Antibody Fv designs against Capnocytophaga elongation factor Tu

A tyrosine on a β-strand marks this site on elongation factor Tu from Capnocytophaga, with the starting antibody's light-chain aromatics gathered around it. The structures and binding changes described here all come from computation, and none has been measured.

Target sequence (possibly a single domain): MRINANLFLYKEGRKTPFSNGYRPLFSINGKNYSGEIHLKDRNYLSPGEKSIVKIVFFHDYLELQVGEILYFSEDTRIILGEIEVLEID

Starting Fv: VH: QVQLLQSGAELVRPGSSVKISCKASGYTFTSYIMHWVKQRPGQGLEWIGQIRPKYGTTHYNGNFRDKATLTADKSSSTAYMHLSSLTSEDSAVYFCARFVGFGDSTDYWGQGTLVTVSA VL: DIQMTQSPASLSVSVGETVTITCRASENVQFFLIWYQQKQGKSPQLLVYAIYRLGDGVPSRFSGSGSGTQYSLKINSLQSEDFGSYYCQHQASYPYTFGAGTKLEIK

A model of the two together, with the target as the first chain:
């Protein structure tokens, strides 16, 4: 399942930037799903920055709606940032 | 500045209906979900439902499905809640709210609309 | 529906004390846990979202914590402007239910 999203990497989220292929966990309907982030027009995204991205989930069907906010993390304990769903392919 | 301005207090009879308005300003109305919340005197908060103004799609708390109808007028940036078949249980303050959104760390609430149902 | 059990229902405390309010969810709500403050006669206002992220302008004496089904709001060094009602809410699934609230009164 593929989406376009606004992504905000919190200033306090990561210590370092991430690049294409970053695969954090997204909290969706009480479960955690891995999604691969693809950057547009840049090589990496730094803490505190926002960008429109494409996210590829390995799960075929996720119950998502345009405008929905999702949080992402690496360990399901500390939130690294948030996304807003812009478009579902 | 973001503002949600609600219509004034209503004093109504049992069995009647009321329509509460919530006029949004200071942001793009169609980009955010509008929520509605009930608070009876001296009691807590109860989520009624939400509307997505861009598409007109709604979700309701099951307790309000036969009580409340949510609509939105994009041209006037105004959300509405219609309450039907009023009883004394419907006497409350009703809030519209824009809950915390993407990239924000705040919310916005209307000032509340008092509805009093009295024989 | 996910039920939110909030405790205590009320507290009478002095300025300068530390207060902890708890919220128990009937199911895991993950990061979709919010706290609101409502002063008497006013609309509710965001205090904490995503378990522990402070809302804009919220003093650092407020903190949120928890995971799974157990969540807490802590107020260090209580100030006179902190009295009022506090509500938790989940937004993990419909309906977005609130806890019953905690009334915080100045002793």
């Amino acid at each position: 399942m593929r989406i376009n999203a606004n992504l905000f990497l919190y200033k306090e989220g990561r210590k370092t930037p991430f690049s294409n292929g970053y695969r954090p966990l997204f909290s969706i309907n009480g479960k955690n799903y891995s999604g691969e982030i693809h950057l547009k027009d840049r090589n990496y995204l730094s803490p505190g920055e926002k960008s429109i991205v494409k996210i590829v989930f390995f799960h075929d069907y996720l119950e998502l709606q345009v405008g929905e906010i999702l949080y992402f993390s690496e360990d399901t304990r500390i939130i690294l940032g948030e996304i807003e769903v812009l478009e579902i392919d | 500045q973001v503002q949600l301005l609600q219509s004034g207090a209503e004093l109504v009879r049992p069995g009647s209906s009321v329509k509460i308005s919530c006029k949004a300003s200071g942001y793009t109305f169609t980009s955010y979900i509008m929520h509605w919340v009930k608070q009876r005197p001296g009691q807590g908060l109860e989520w009624i439902g939400q509307i997505r103004p861009k598409y007109g799609t709604t979700h309701y708390n099951g307790n309000f499905r036969d009580k409340a109808t949510l609509t939105a007028d994009k041209s006037s940036s105004t959300a509405y809640m219609h309450l039907s078949s009023l009883t004394s249980e419907d006497s409350a303050v009703y809030f519209c709210a824009r809950f915390v959104g993407f990239g924000d760390s705040t919310d916005y609430w209307g000032q509340g609309t008092l509805v009093t149902v009295s024989a | 529906d996910i039920q939110m059990t909030q405790s205590p229902a009320s507290l009478s405390v002095s300025v300068g004390e530390t207060v902890t309010i708890t919220c128990r969810a009937s199911e895991n709500v993950q990061f979709f846990l919010i706290w609101y403050q409502q002063k008497q006669g006013k609309s509710p206002q965001l205090l904490v979202y995503a378990i522990y992220r402070l809302g804009d302008g919220v003093p650092s004496r407020f903190s949120g914590s928890g995971s799974g089904t157990q969540y807490s709001l802590k107020i260090n060094s209580l100030q006179s402007e902190d009295f009022g009602s506090y509500y938790c809410q989940h937004q993990a699934s419909y309906p977005y239910t609130f806890g019953a609230g905690t009334k915080l009164e100045i002793k």

Numbering runs sequentially along each chain rather than following an antibody scheme.

Round 1. The swap is heavy-chain R52V, in CDR-H2, where the arginine hydrogen-bonds to the backbone of target V66. It is predicted to diminish binding sharply, and the starting design remains the current lead. The variant cannot be placed reliably. Valine has no side-chain donor and is probably too short to reach this loop.

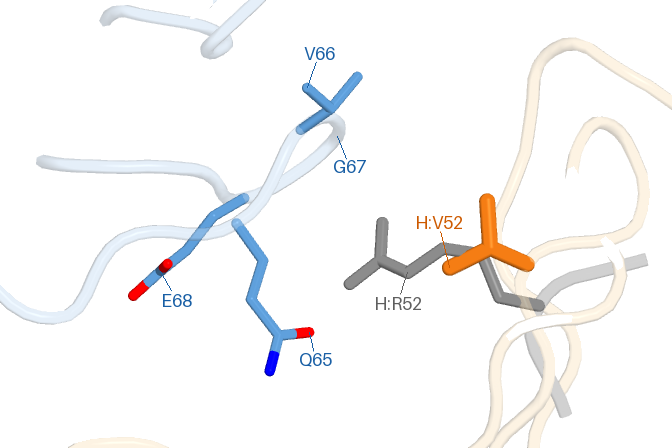
Heavy-chain R52V near target Q65 through E68, with the old side chain gray, the new one orange and target residues blue. Throughout, dashed lines are the polar contacts of just the one model drawn; the description keeps to bonds found in a majority of the models.

Round 2. Light-chain Q30F and F31W change CDR-L1 together. Q30 lies against target S27 and G30 and hydrogen-bonds to the G30 backbone, while F31 contacts target Y71, S73, T76, R77 and I79. The pair comes out behind in the prediction, with an uncertain binding mode. A lost hydrogen bond or an oversized tryptophan could be responsible.

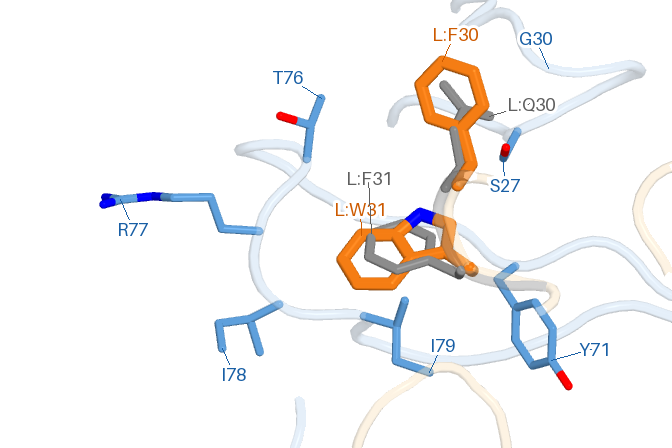
Light-chain Q30F and F31W with target S27, G30, Y71 and T76 through I79.

Round 3. Heavy-chain F102P replaces the CDR-H3 ring that rests across target N6, L7, F8, I69, E82, I83 and E84. The swap is predicted to be strongly deleterious, and no dependable complex emerges. Proline probably covers little of this strand surface and may also distort the loop.

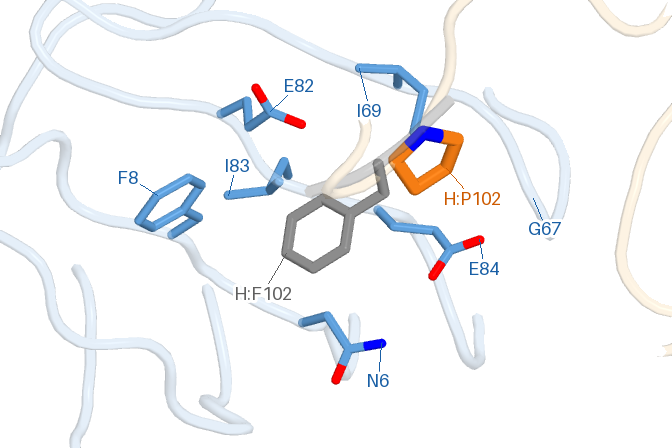
Heavy-chain F102P overlaid on the earlier pose, near target N6, F8, I69 and E82 through E84.

Round 4. Light-chain R53, in CDR-L2, leans against target Y10, and the swap here is R53W. It is predicted to destabilize the complex greatly, leaving the pose unresolved. A rigid, neutral indole may suit this spot less than a flexible, charged side chain.

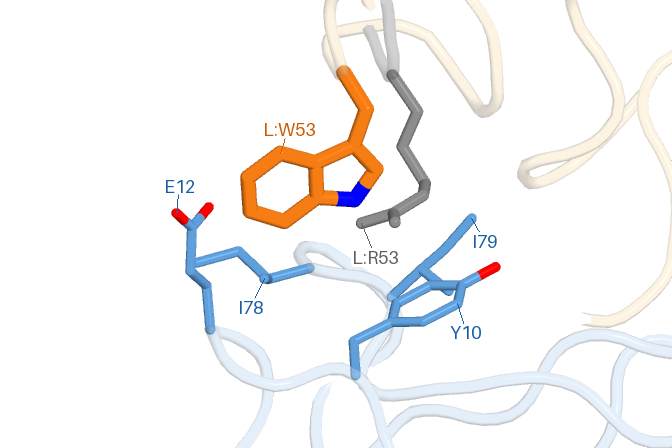
Light-chain R53W beside target Y10, E12, I78 and I79.

Round 5. Light-chain Y49A shortens a framework residue that only grazes target Y71. The variant falls far behind in the prediction and has no trustworthy pose. So small a contact does not explain the loss, though the tyrosine may support neighboring loops.

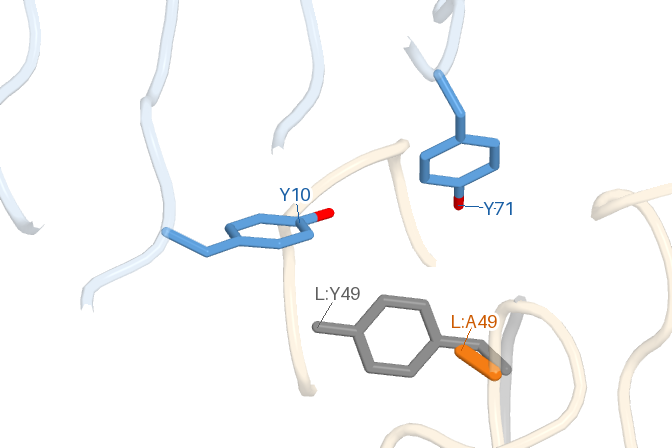
Light-chain Y49A overlaid on the earlier pose, with target Y10 and Y71.

Round 6. Light-chain F32Y adds a hydroxyl to the CDR-L1 ring that contacts target S27 and Y71. It is predicted to boost binding and becomes the current lead. Y32 keeps those contacts, reaches target L70 and hydrogen-bonds to the backbones of S27 and Y71. The hydroxyl, able to both donate and accept, probably satisfies exposed backbone groups at little cost to packing.

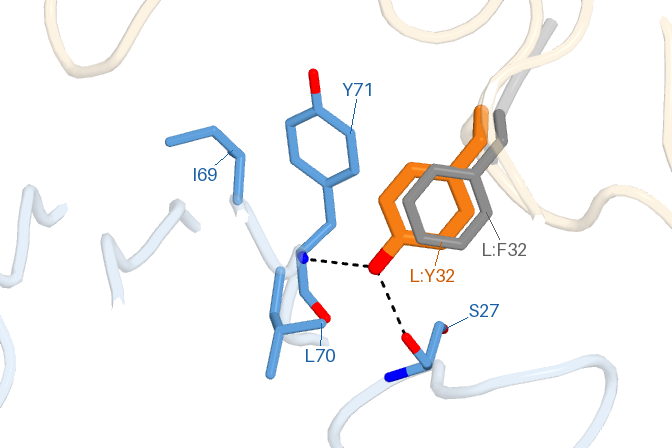
Light-chain F32Y among target S27, I69, L70 and Y71.

Round 7. Heavy-chain F102Y is combined with light-chain N28S and R53Y. F102 covers the strands around target F8 and I83, and N28 brushes target G30. In the current lead, R53 contacts target Y10 and also forms a salt bridge with E12. The set is predicted to diminish binding severely, and its placement is uncertain. Losing the salt bridge or burying a hydroxyl could each be costly, but the effects cannot be separated.

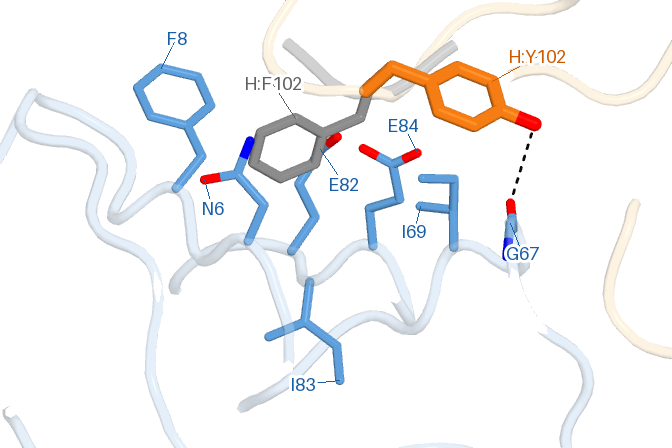
Heavy-chain F102Y with target N6, F8, I69 and E82 through E84.

Round 8. The light-chain swaps are N28L, at a marginal contact with target G30, and Y32M, at the tyrosine bonded to the backbones of target S27 and Y71. Together they are predicted to be deleterious. L28 still just skims G30, while M32 retains only contact with Y71. The missing hydrogen bonds and reduced packing are the likeliest cause, although neither swap is tested alone.

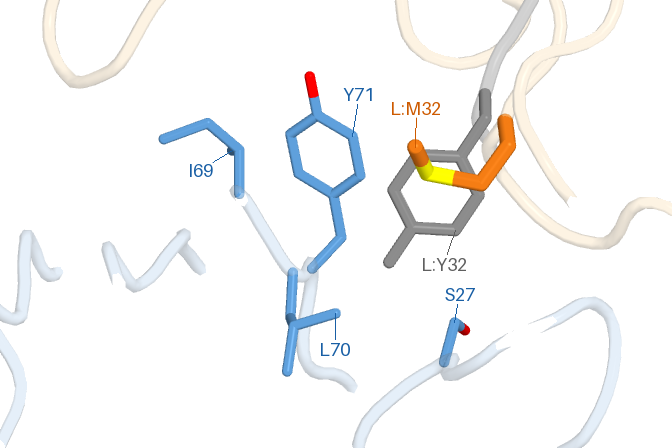
Light-chain Y32M near target S27, I69, L70 and Y71.

Round 9. Heavy-chain R52Y replaces the arginine bonded to the target V66 backbone, and heavy-chain V100I alters a CDR-H3 residue with no persistent target contact. The pair is predicted to stabilize the complex, and both swaps enter the current lead. The new tyrosine rests against V66, I100 makes no lasting contact, and light-chain F31 now also touches target S27. A broad ring may suit the nonpolar valine, but a contribution from I100 cannot be excluded.

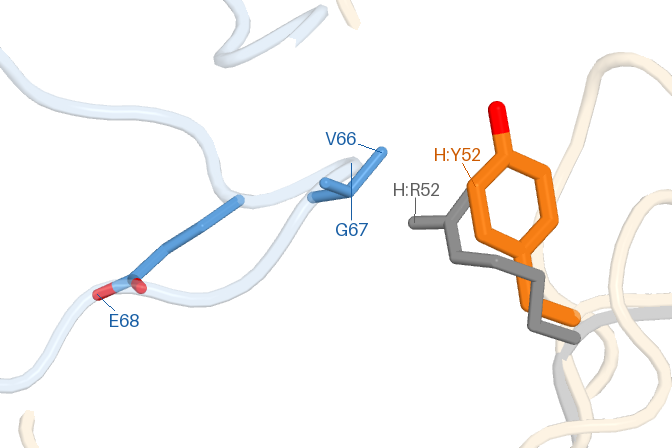
Heavy-chain R52Y beside target V66, G67 and E68.

Round 10. Heavy-chain Y52R and Y55G replace tyrosines lying against target V66. Light-chain Y52D replaces one that contacts target I79 and hydrogen-bonds to its backbone. The combination is predicted to be highly deleterious and gives no reliable pose. Stripping aromatic cover from both hydrophobic residues is a plausible cause.

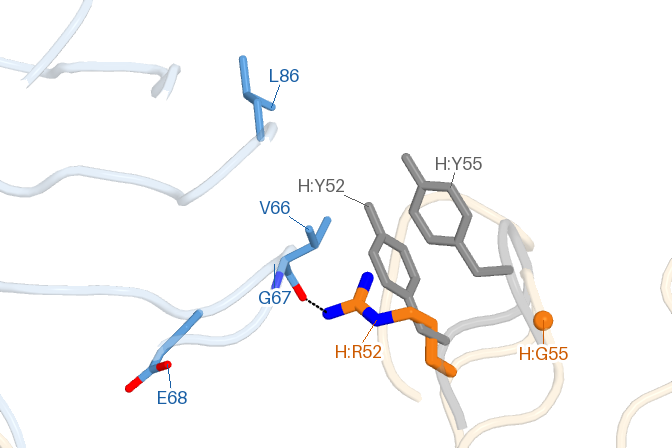
Heavy-chain Y52R and Y55G with target V66, G67, E68 and L86.

Round 11. Heavy-chain G103Y accompanies light-chain Q30Y and R53F. The G103 backbone hydrogen-bonds to target E82, Q30 now bonds to the backbones of target I28, G30 and K31, and R53 engages target Y10 and E12. This design comes out far behind in the prediction, without a credible placement. The added rings may crowd these sites while disrupting their polar contacts.

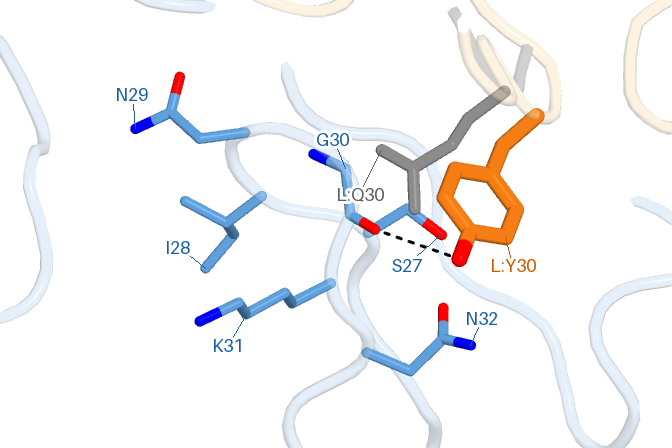
Light-chain Q30Y along target S27 through N32.

Round 12. Heavy-chain Y52F removes the hydroxyl from a ring resting on target V66. The swap is predicted to diminish binding. F52 touches both V66 and G67 of the target, while light-chain F31 loses its contact with target S27. The hydroxyl may help position the ring, but it makes no identified hydrogen bond to the target, so the contacts leave the reason unclear.

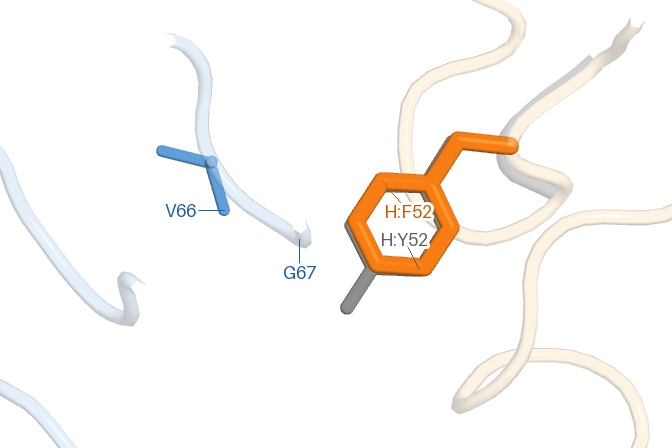
Heavy-chain Y52F next to target V66 and G67.

Round 13. The heavy-chain swaps are I33T, at a CDR-H1 residue touching target G67, and G101V, at a CDR-H3 residue that lightly brushes target I69 and E82. They are predicted to destabilize the complex substantially, and the pose becomes uncertain. Threonine offers less nonpolar surface, and a branched valine may strain or crowd the loop.

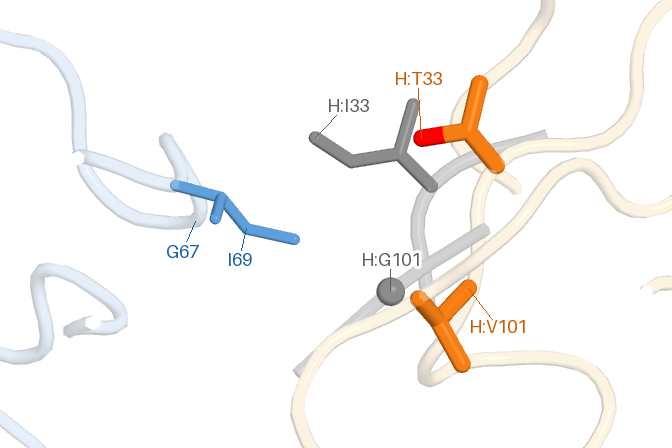
Heavy-chain I33T and G101V near target G67 and I69.

Round 14. Light-chain Y52G, R53E and S93G go in together. Y52 holds target I79 by packing and a backbone hydrogen bond, R53 meets target Y10 and E12, and S93 in CDR-L3 grazes target N29. A large loss of binding is predicted, with no dependable structure. Glycine would leave I79 uncovered and glutamate would probably repel E12, though the share of each swap is unknown.

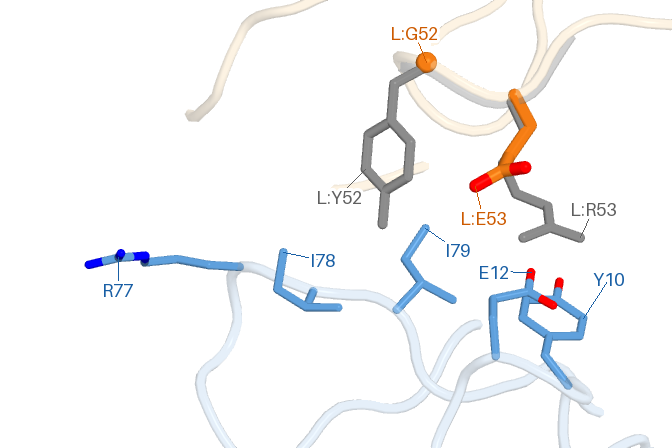
Light-chain Y52G and R53E overlaid on the earlier pose, with target Y10, E12 and R77 through I79.

Round 15. Heavy-chain Y52G removes a side chain that lies against target V66. The prediction puts it far behind the current lead, and its binding mode is unresolved. Together with the valine of round 1, this suggests that the position needs a side chain large enough to reach the target loop.

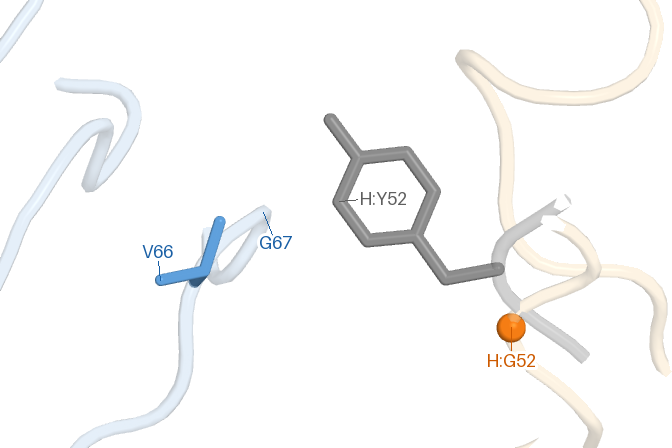
Heavy-chain Y52G opposite target V66 and G67.

Round 16. Light-chain N28H changes the glancing contact with target G30, and light-chain R53W replaces the partner of target Y10 and E12. The pair is predicted to diminish binding greatly and cannot be positioned with confidence. R53W alone fared similarly in round 4, so it may well account for the result.

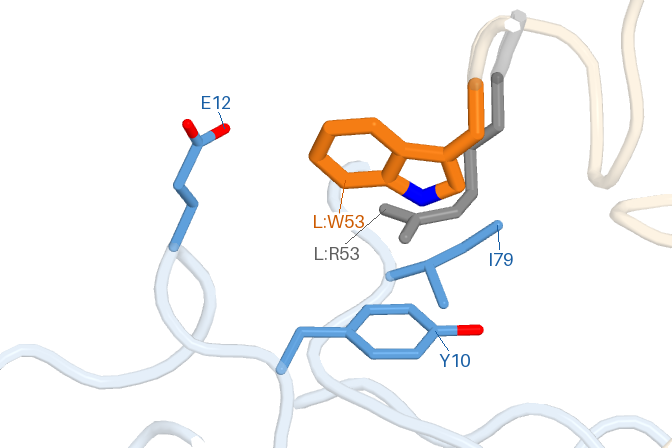
Light-chain R53W with target Y10, E12 and I79.

Round 17. Heavy-chain F99L and G101S are combined with light-chain Q91M. Neither F99 nor Q91 touches the target consistently, and G101 just brushes target I69 and E82. The set is predicted to be beneficial, and all of it passes into the current lead. S101 keeps the same light contacts, while L99 and M91 gain none, so the contacts do not explain the improvement. Better support of the CDR3 loops is one possibility.

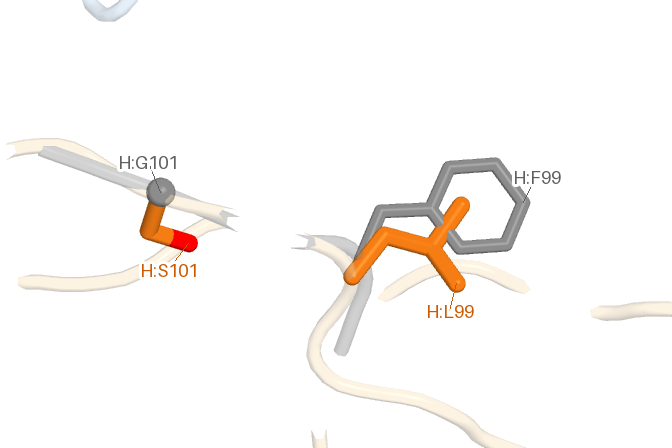
Heavy-chain F99L and G101S, with no target residue near enough to be drawn.

Round 18. Light-chain R53M puts an uncharged, flexible side chain in place of the arginine that contacts target Y10 and pairs with E12. It comes out behind in the prediction, and the current lead stands. M53 touches target Y10 and I79, but the salt bridge is gone and light-chain Q30 loses its hydrogen bond to target I28. The added nonpolar contact apparently does not make up for these losses.

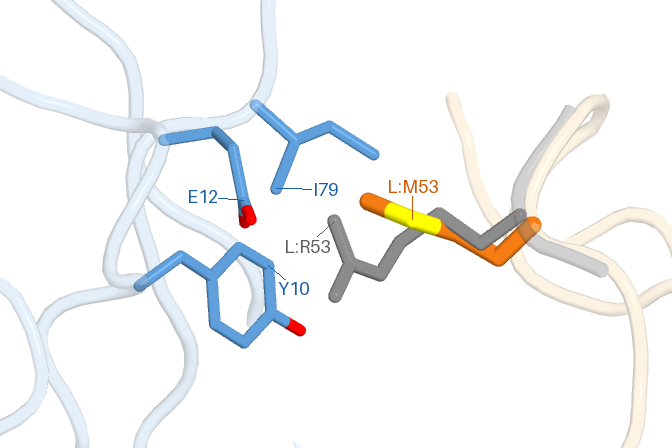
Light-chain R53M among target Y10, E12 and I79.

The best design is the one from round 17, carrying heavy-chain R52Y, F99L, V100I and G101S with light-chain F32Y and Q91M. It is predicted to bind far better than the starting design, and its interface is modelled with confidence.

Final Fv: VH: QVQLLQSGAELVRPGSSVKISCKASGYTFTSYIMHWVKQRPGQGLEWIGQIYPKYGTTHYNGNFRDKATLTADKSSSTAYMHLSSLTSEDSAVYFCARLISFGDSTDYWGQGTLVTVSA VL: DIQMTQSPASLSVSVGETVTITCRASENVQFYLIWYQQKQGKSPQLLVYAIYRLGDGVPSRFSGSGSGTQYSLKINSLQSEDFGSYYCQHMASYPYTFGAGTKLEIK

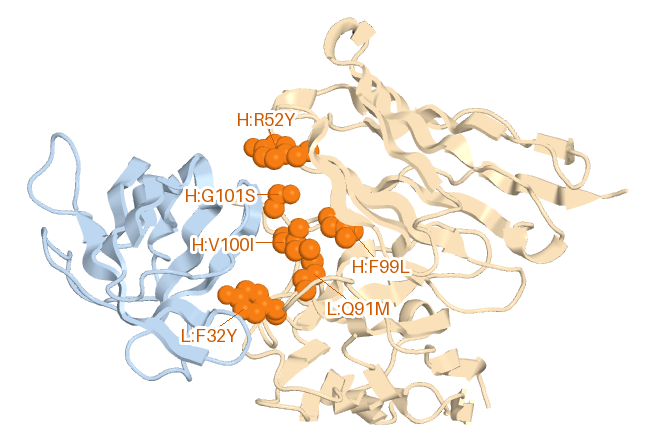
The final complex, with the target pale blue, the binder pale orange and side chains that differ from the start as orange spheres.

For this target, the predictions favor aromatic packing combined with hydrogen bonds to exposed backbone. Around target S27, Y71 and I79, they favor light-chain tyrosines at 32 and 52, phenylalanine at 31, and glutamine at 30 to bond with the I28 to K31 backbone. Light-chain 53 does best as arginine, which can both lie against target Y10 and pair with E12. In the heavy chain, F102 covers the strands around target F8 and I83, the G103 backbone bonds to target E82, and I33, Y52 and Y55 meet the V66 and G67 loop. Preferences at several of these positions rest only on combined swaps.

The predictions most clearly disfavor small residues at heavy-chain 52, proline at heavy-chain 102, tryptophan or methionine at light-chain 53, and alanine in place of light-chain Y49, even though that residue hardly reaches the target.